# Swapping side chains on a minibinder for a bacterial nucleotidyltransferase domain protein

The surface covered by the binder was mostly helical, with aliphatic and aromatic side chains lying among polar ones. It belonged to a bacterial polymerase beta nucleotidyltransferase domain-containing protein, and the 68-residue minibinder met it through helices 2, 3 and 4.

Target sequence: MHSPKGEPPSGTNQSHYDDQLAALAARYDLIAIYAFGSRAKEAAAVVRGEQARLSRDTPSDLDIGVVPRMGRRLSLDEKVKLALALEDLFDVPRVDLVVAPDVSIWLAVDIVHGELLYTPDPVAEAEYQLYVLARANDLYPWSREAIEAFKREGIFGKKNDDAR

Starting binder sequence: RRRRLTRAERRATPRRLSGRFRPLLGRARRFRPRDAGQNPEALRRLRAAVRFVREVFFAFMRAVVRDQ

Every structure and effect described here was predicted, and none was measured. Each mutant was made from the best design so far, called the parent, and compared with it. All swaps were in the binder.

## 1. L25→F + E55→A

L25, in helix 2, rested on target L130 and A134, while E55, in helix 4, had no steady target partner. In this mutant, the predicted interaction was greatly weakened. No reliable bound arrangement emerged, and the effects of the two swaps could not be separated.

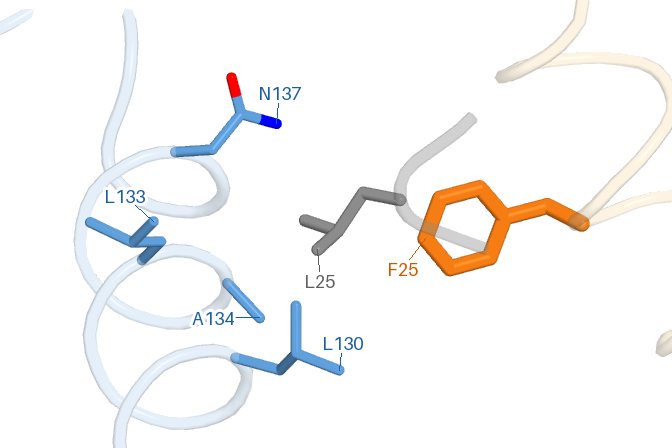
L25→F is overlaid on the parent's pose near target L130 and A134, with the old side chain gray, the new one orange and target residues blue. The close-ups each come from a single predicted structure, whose polar contacts are dashed; the description keeps to bonds found in a majority of the models.

## 2. V65→A

V65, late in helix 4, sat against target I147, K151 and F156. The binder with V65→A was predicted to fall far short of the parent. It could not be placed with confidence, perhaps because alanine's lone methyl group left this largely nonpolar patch underfilled.

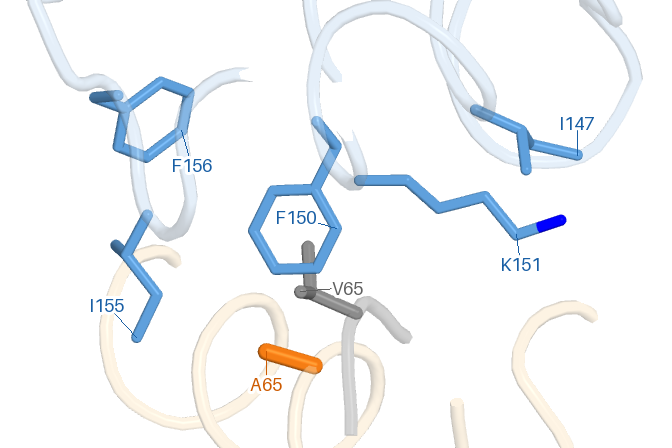
V65→A is shown with target I147, K151 and F156.

## 3. R47→Q

R47, in helix 4, only grazed target P122. When R47→Q was modeled, the complex was essentially unaffected, and the parent was kept. Glutamine grazed the same proline, suggesting that the positive charge contributed little.

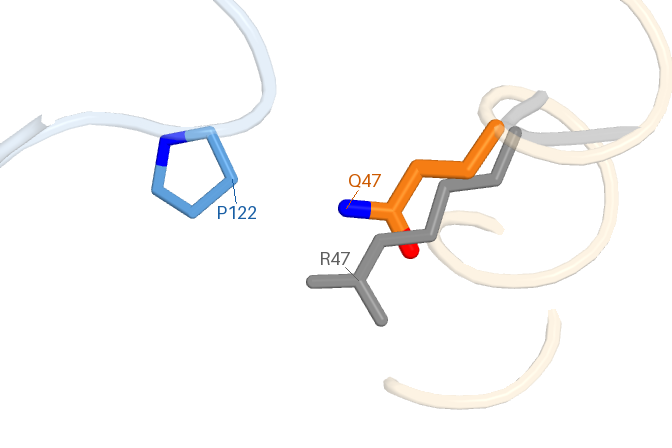
R47→Q is shown beside target P122.

## 4. E55→A

E55, which made no lasting target contact, was now swapped alone. Predicted binding went sharply downward. No dependable pose remained, a result the contacts did not explain. This swap could by itself account for mutant 1, leaving the effect of L25→F unknown.

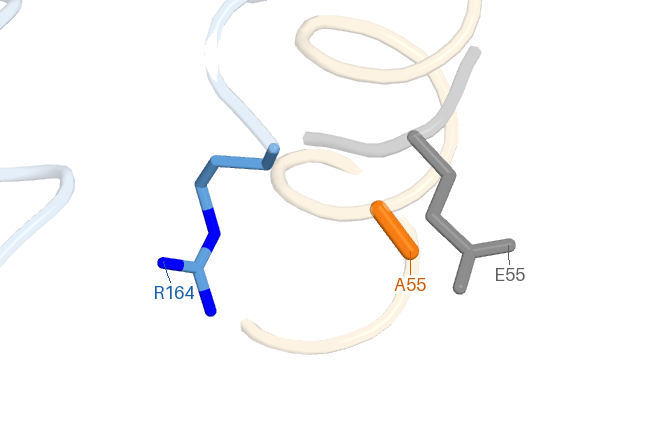
E55→A is shown with target R164.

## 5. S18→Y

S18, in helix 2, lightly brushed target Y140. In the S18→Y mutant, the predicted interaction was strengthened, and this design became the parent. Tyrosine lay against Y140, probably because its large ring spanned a gap that serine could not. Elsewhere, binder R29, V50 and V65 gained contacts, while binder F57 lost target N137.

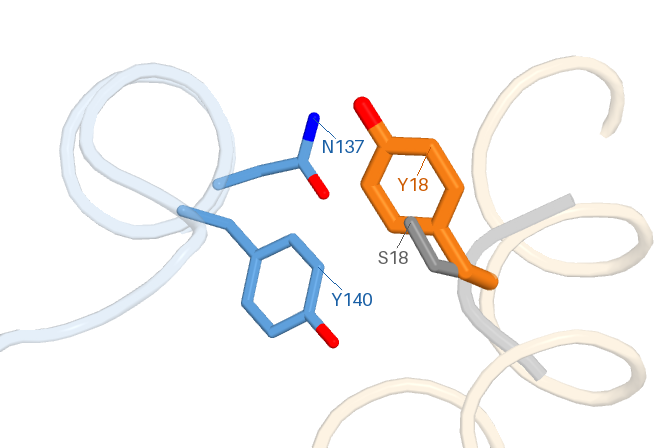
S18→Y is shown with target N137 and Y140.

## 6. L25→Q + A48→S

In the new parent, L25 leaned on target A134, and A48, in helix 4, had no regular target contact. The double mutant was predicted to underperform the parent by a wide margin. Its placement was uncertain. A polar amide on a nonpolar patch was a plausible cause, but A48→S could also have contributed.

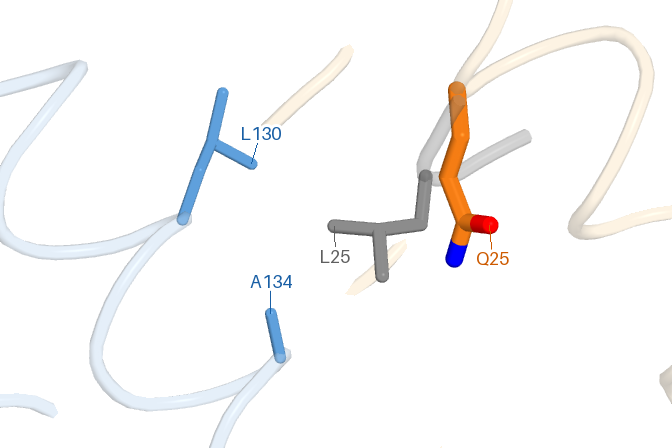
L25→Q is overlaid on the parent's pose beside target L130 and A134.

## 7. G37→T + F58→I

G37, in helix 3, skimmed target V123, and F58, in helix 4, pressed on target V109 and H113. When the pair was modeled, the complex was greatly stabilized, and both swaps joined Y18 in the parent.

T37 still only skimmed V123, whereas I58 met target H113 and I155. Among other shifts, binder Y18 gained a hydrogen bond to target N137. Isoleucine may have fitted better than the ring, or replacing flexible glycine may have steadied helix 3, but neither swap was tested alone.

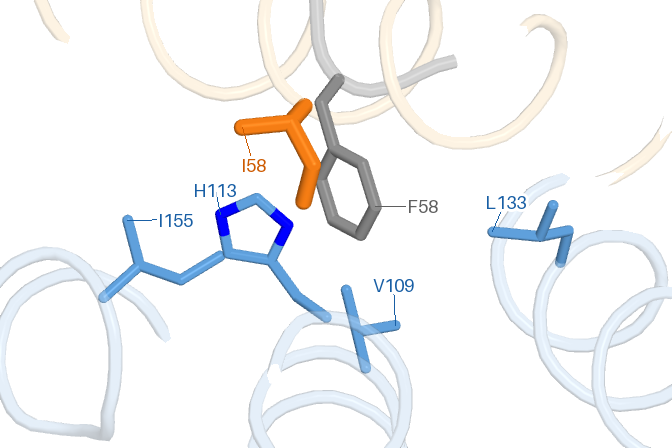
F58→I is shown with target V109, H113 and I155.

## 8. P14→R + L25→Q

P14, in helix 2, had no steady target partner, while L25 now touched target A134 and N137. Predicted binding fell steeply. The mutant found no convincing pose. Sharing L25→Q with mutant 6 cast suspicion on glutamine without isolating it.

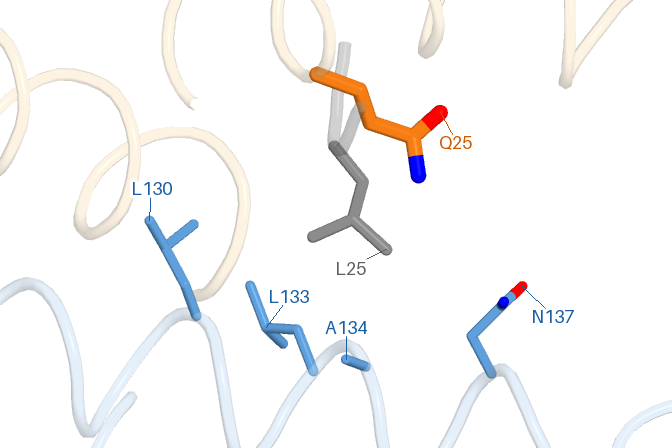
L25→Q is overlaid on the parent's pose near target A134 and N137.

## 9. F57→Y

F57, in helix 4, nestled among target V109, L133, A136 and W142. In the F57→Y mutant, the computed interaction was much weaker. Tyrosine kept the aliphatic partners but lost W142, and binder M61 lost target W106 and W142. The added hydroxyl probably suited this greasy pocket poorly, since burying a polar group without a partner is costly.

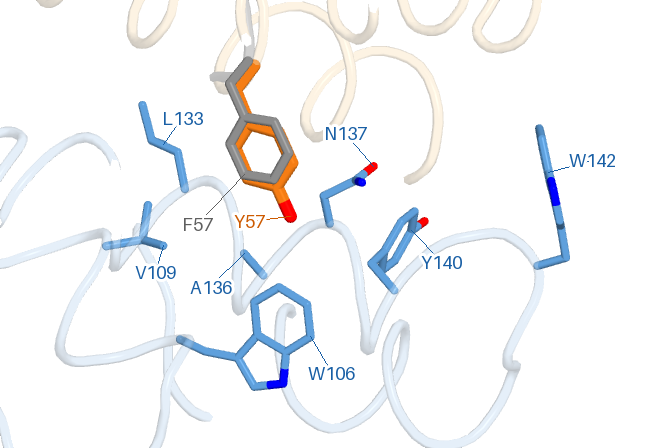
F57→Y is shown among target V109, L133, A136 and W142.

## 10. M61→Q + V64→Y

In helix 4, M61 contacted target W106, W142, F150 and F156, and V64 contacted target W142, I147 and F150. This mutant was predicted to bind far less well than the parent. No trustworthy pose emerged. Glutamine may have been too polar for the aromatic cluster, tyrosine too bulky, or both.

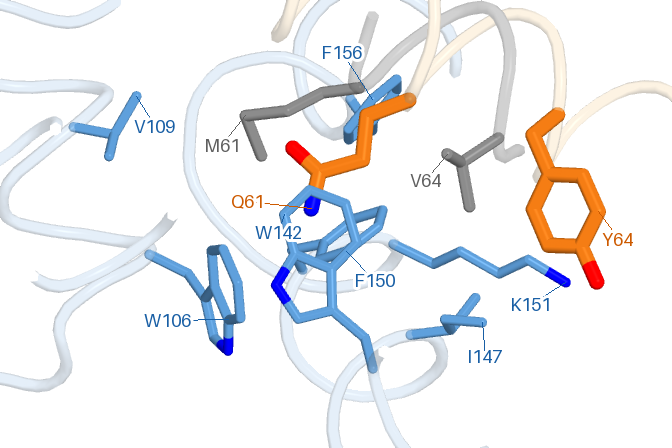
M61→Q + V64→Y is overlaid on the parent's pose among target W106, W142, F150 and F156.

## 11. P14→R

P14, with no consistent target contact, was next swapped by itself. When P14→R was modeled, the complex was destabilized. Arginine found no steady partner either, while binder I58 and V64 lost contacts. The effect was presumably indirect, with proline's rigid backbone helping to position helix 2.

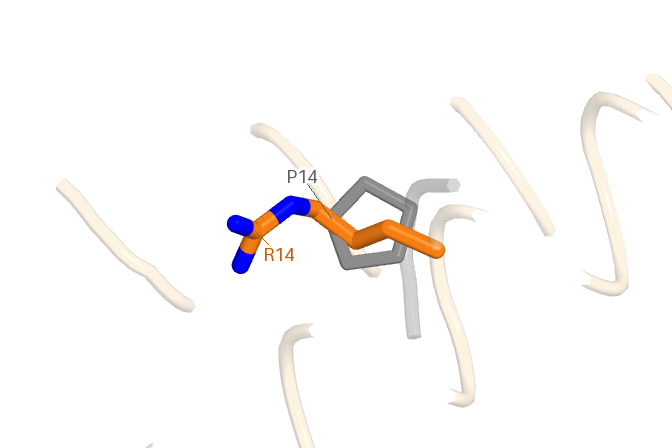
P14→R is shown with no target residue close enough to draw.

## 12. L43→V

L43, early in helix 4, lay on target P122. With L43→V, predicted binding moved downward. Valine only brushed target P122 and V123, probably lacking leucine's reach. A new salt bridge between binder R47 and target E125 apparently did not compensate.

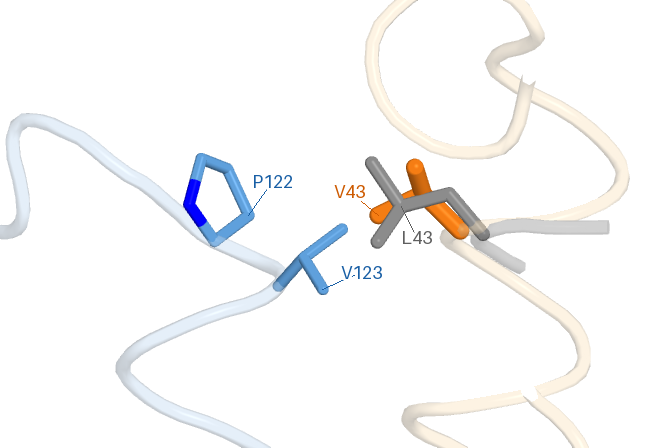
L43→V is shown with target P122 and V123.

## 13. L25→Q

L25, which rested on target A134 and N137, was now the only residue changed. In this mutant, the predicted interaction was severely weakened. There was no reliable pose, so this swap was enough to account for mutants 6 and 8. Helix 2 likely needed a nonpolar anchor here.

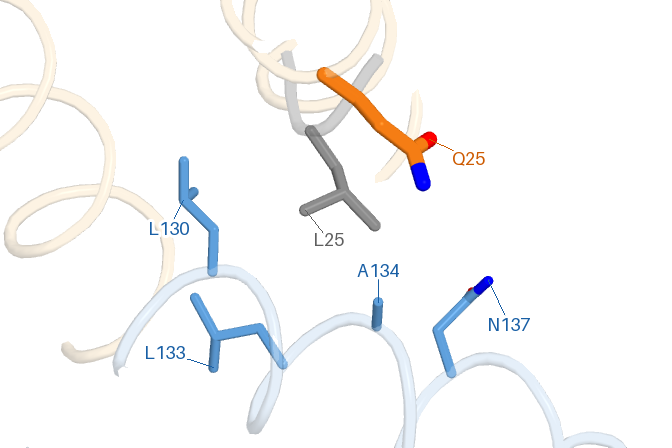
L25→Q is overlaid on the parent's pose with target L130, L133, A134 and N137.

## 14. R22→M

R22, in helix 2, made glancing contact with target N137. The binder with R22→M roughly matched the parent in predicted binding and was not carried forward. Methionine touched N137 just as lightly, suggesting a position too peripheral to reward a nonpolar side chain.

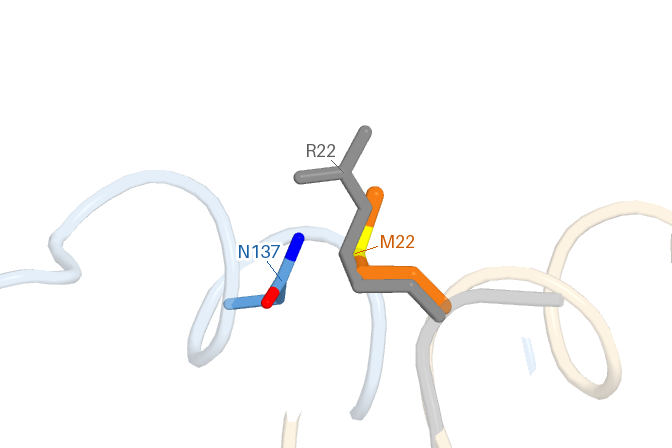
R22→M is shown beside target N137.

## 15. Y18→K

Y18 lay against target N137 and Y140 and hydrogen-bonded to N137. With Y18→K, expected binding dropped sharply. Lysine still touched N137, but the hydrogen bond and the Y140 contact were gone. Together with the earlier serine, this suggested that tyrosine's ring and hydroxyl offered something that length or polarity alone did not.

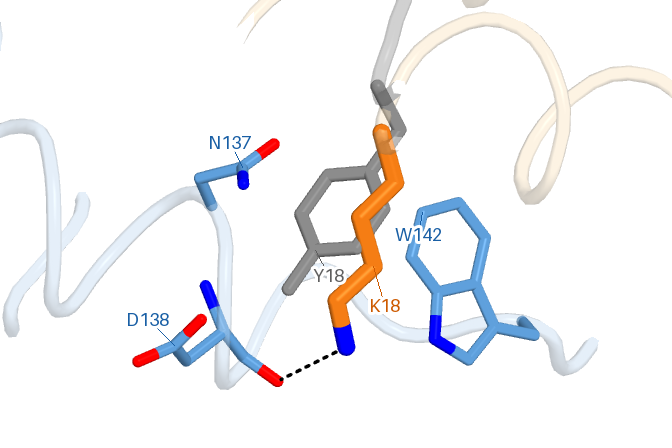
Y18→K is shown near target N137, D138 and W142, with the parent overlaid on the mutant's pose.

## 16. A36→Q

A36, in helix 3, scarcely reached target V123. In the A36→Q mutant, the modeled interaction was greatly weakened. The binder had no well-defined placement. So slight a contact did not explain the loss, though the larger side chain may have crowded its surroundings.

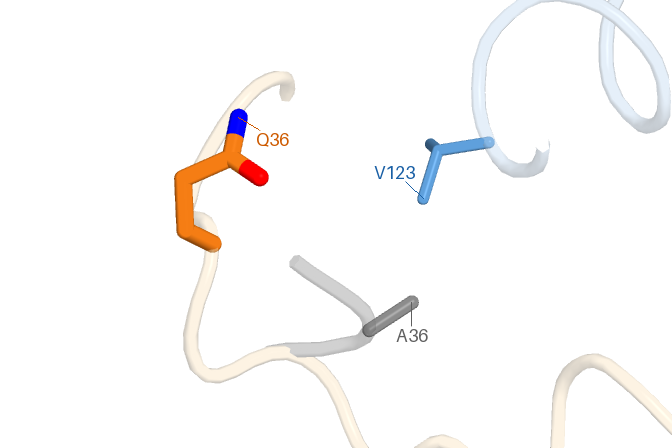
A36→Q is overlaid on the parent's pose beside target V123.

## 17. R10→Q + R47→Q

R10, in helix 1, had no stable target contact, and R47 skirted target L116, T119, P122 and E125. The mutant was predicted to bind about as well as the parent, which was retained. Q10 found no steady partner and Q47 grazed P122, so neither charge appeared important.

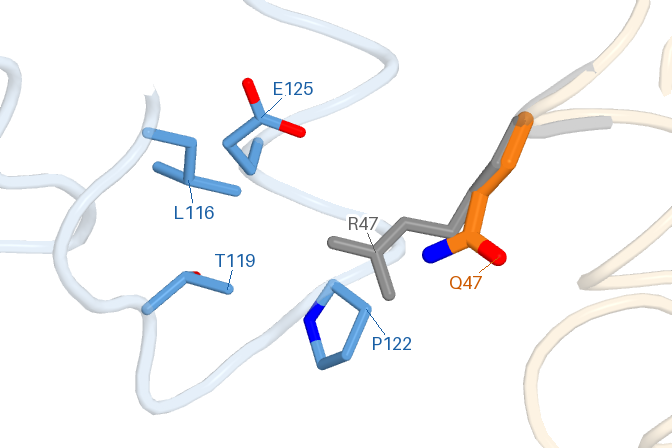
R47→Q is shown with target L116, T119, P122 and E125.

## What the target wants from a binder

The best design carried S18→Y + G37→T + F58→I and was predicted to bind far better than the starting design.

Final binder sequence: RRRRLTRAERRATPRRLYGRFRPLLGRARRFRPRDATQNPEALRRLRAAVRFVREVFIAFMRAVVRDQ

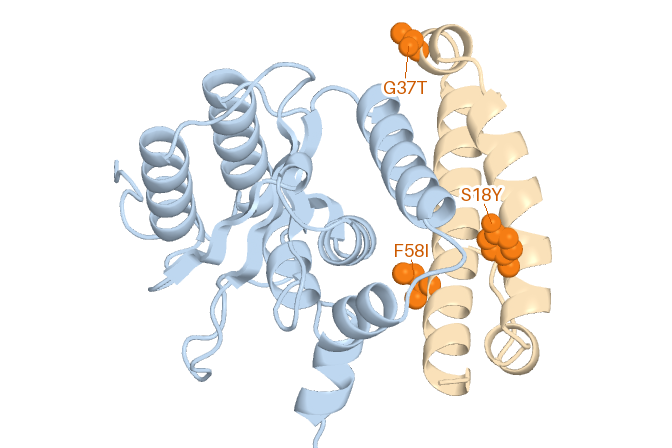
The whole final complex is shown with the target pale blue, the binder pale orange and the side chains changed from the start as orange spheres.

The predictions favored a nonpolar face along binder helix 4: leucine at 43 to reach target P122, phenylalanine at 57 beside target L133 and W142, and valine at 65 against target F150 and F156. Binder M61 and V64 covered the aromatic cluster, although they were tested only together. Isoleucine at 58 and threonine at 37 were likewise favored only as a pair. On helix 2, the predictions preferred leucine at 25 against target A134, and tyrosine at 18 to engage target N137 and Y140.

They disfavored added polarity at binder positions 25 and 57, shorter side chains at 43 and 65, and lysine at 18. The arginines at 10, 22 and 47 tolerated the swaps tried. Sparse contact did not guarantee such freedom, however, as the predictions also favored keeping binder P14, A36 and E55.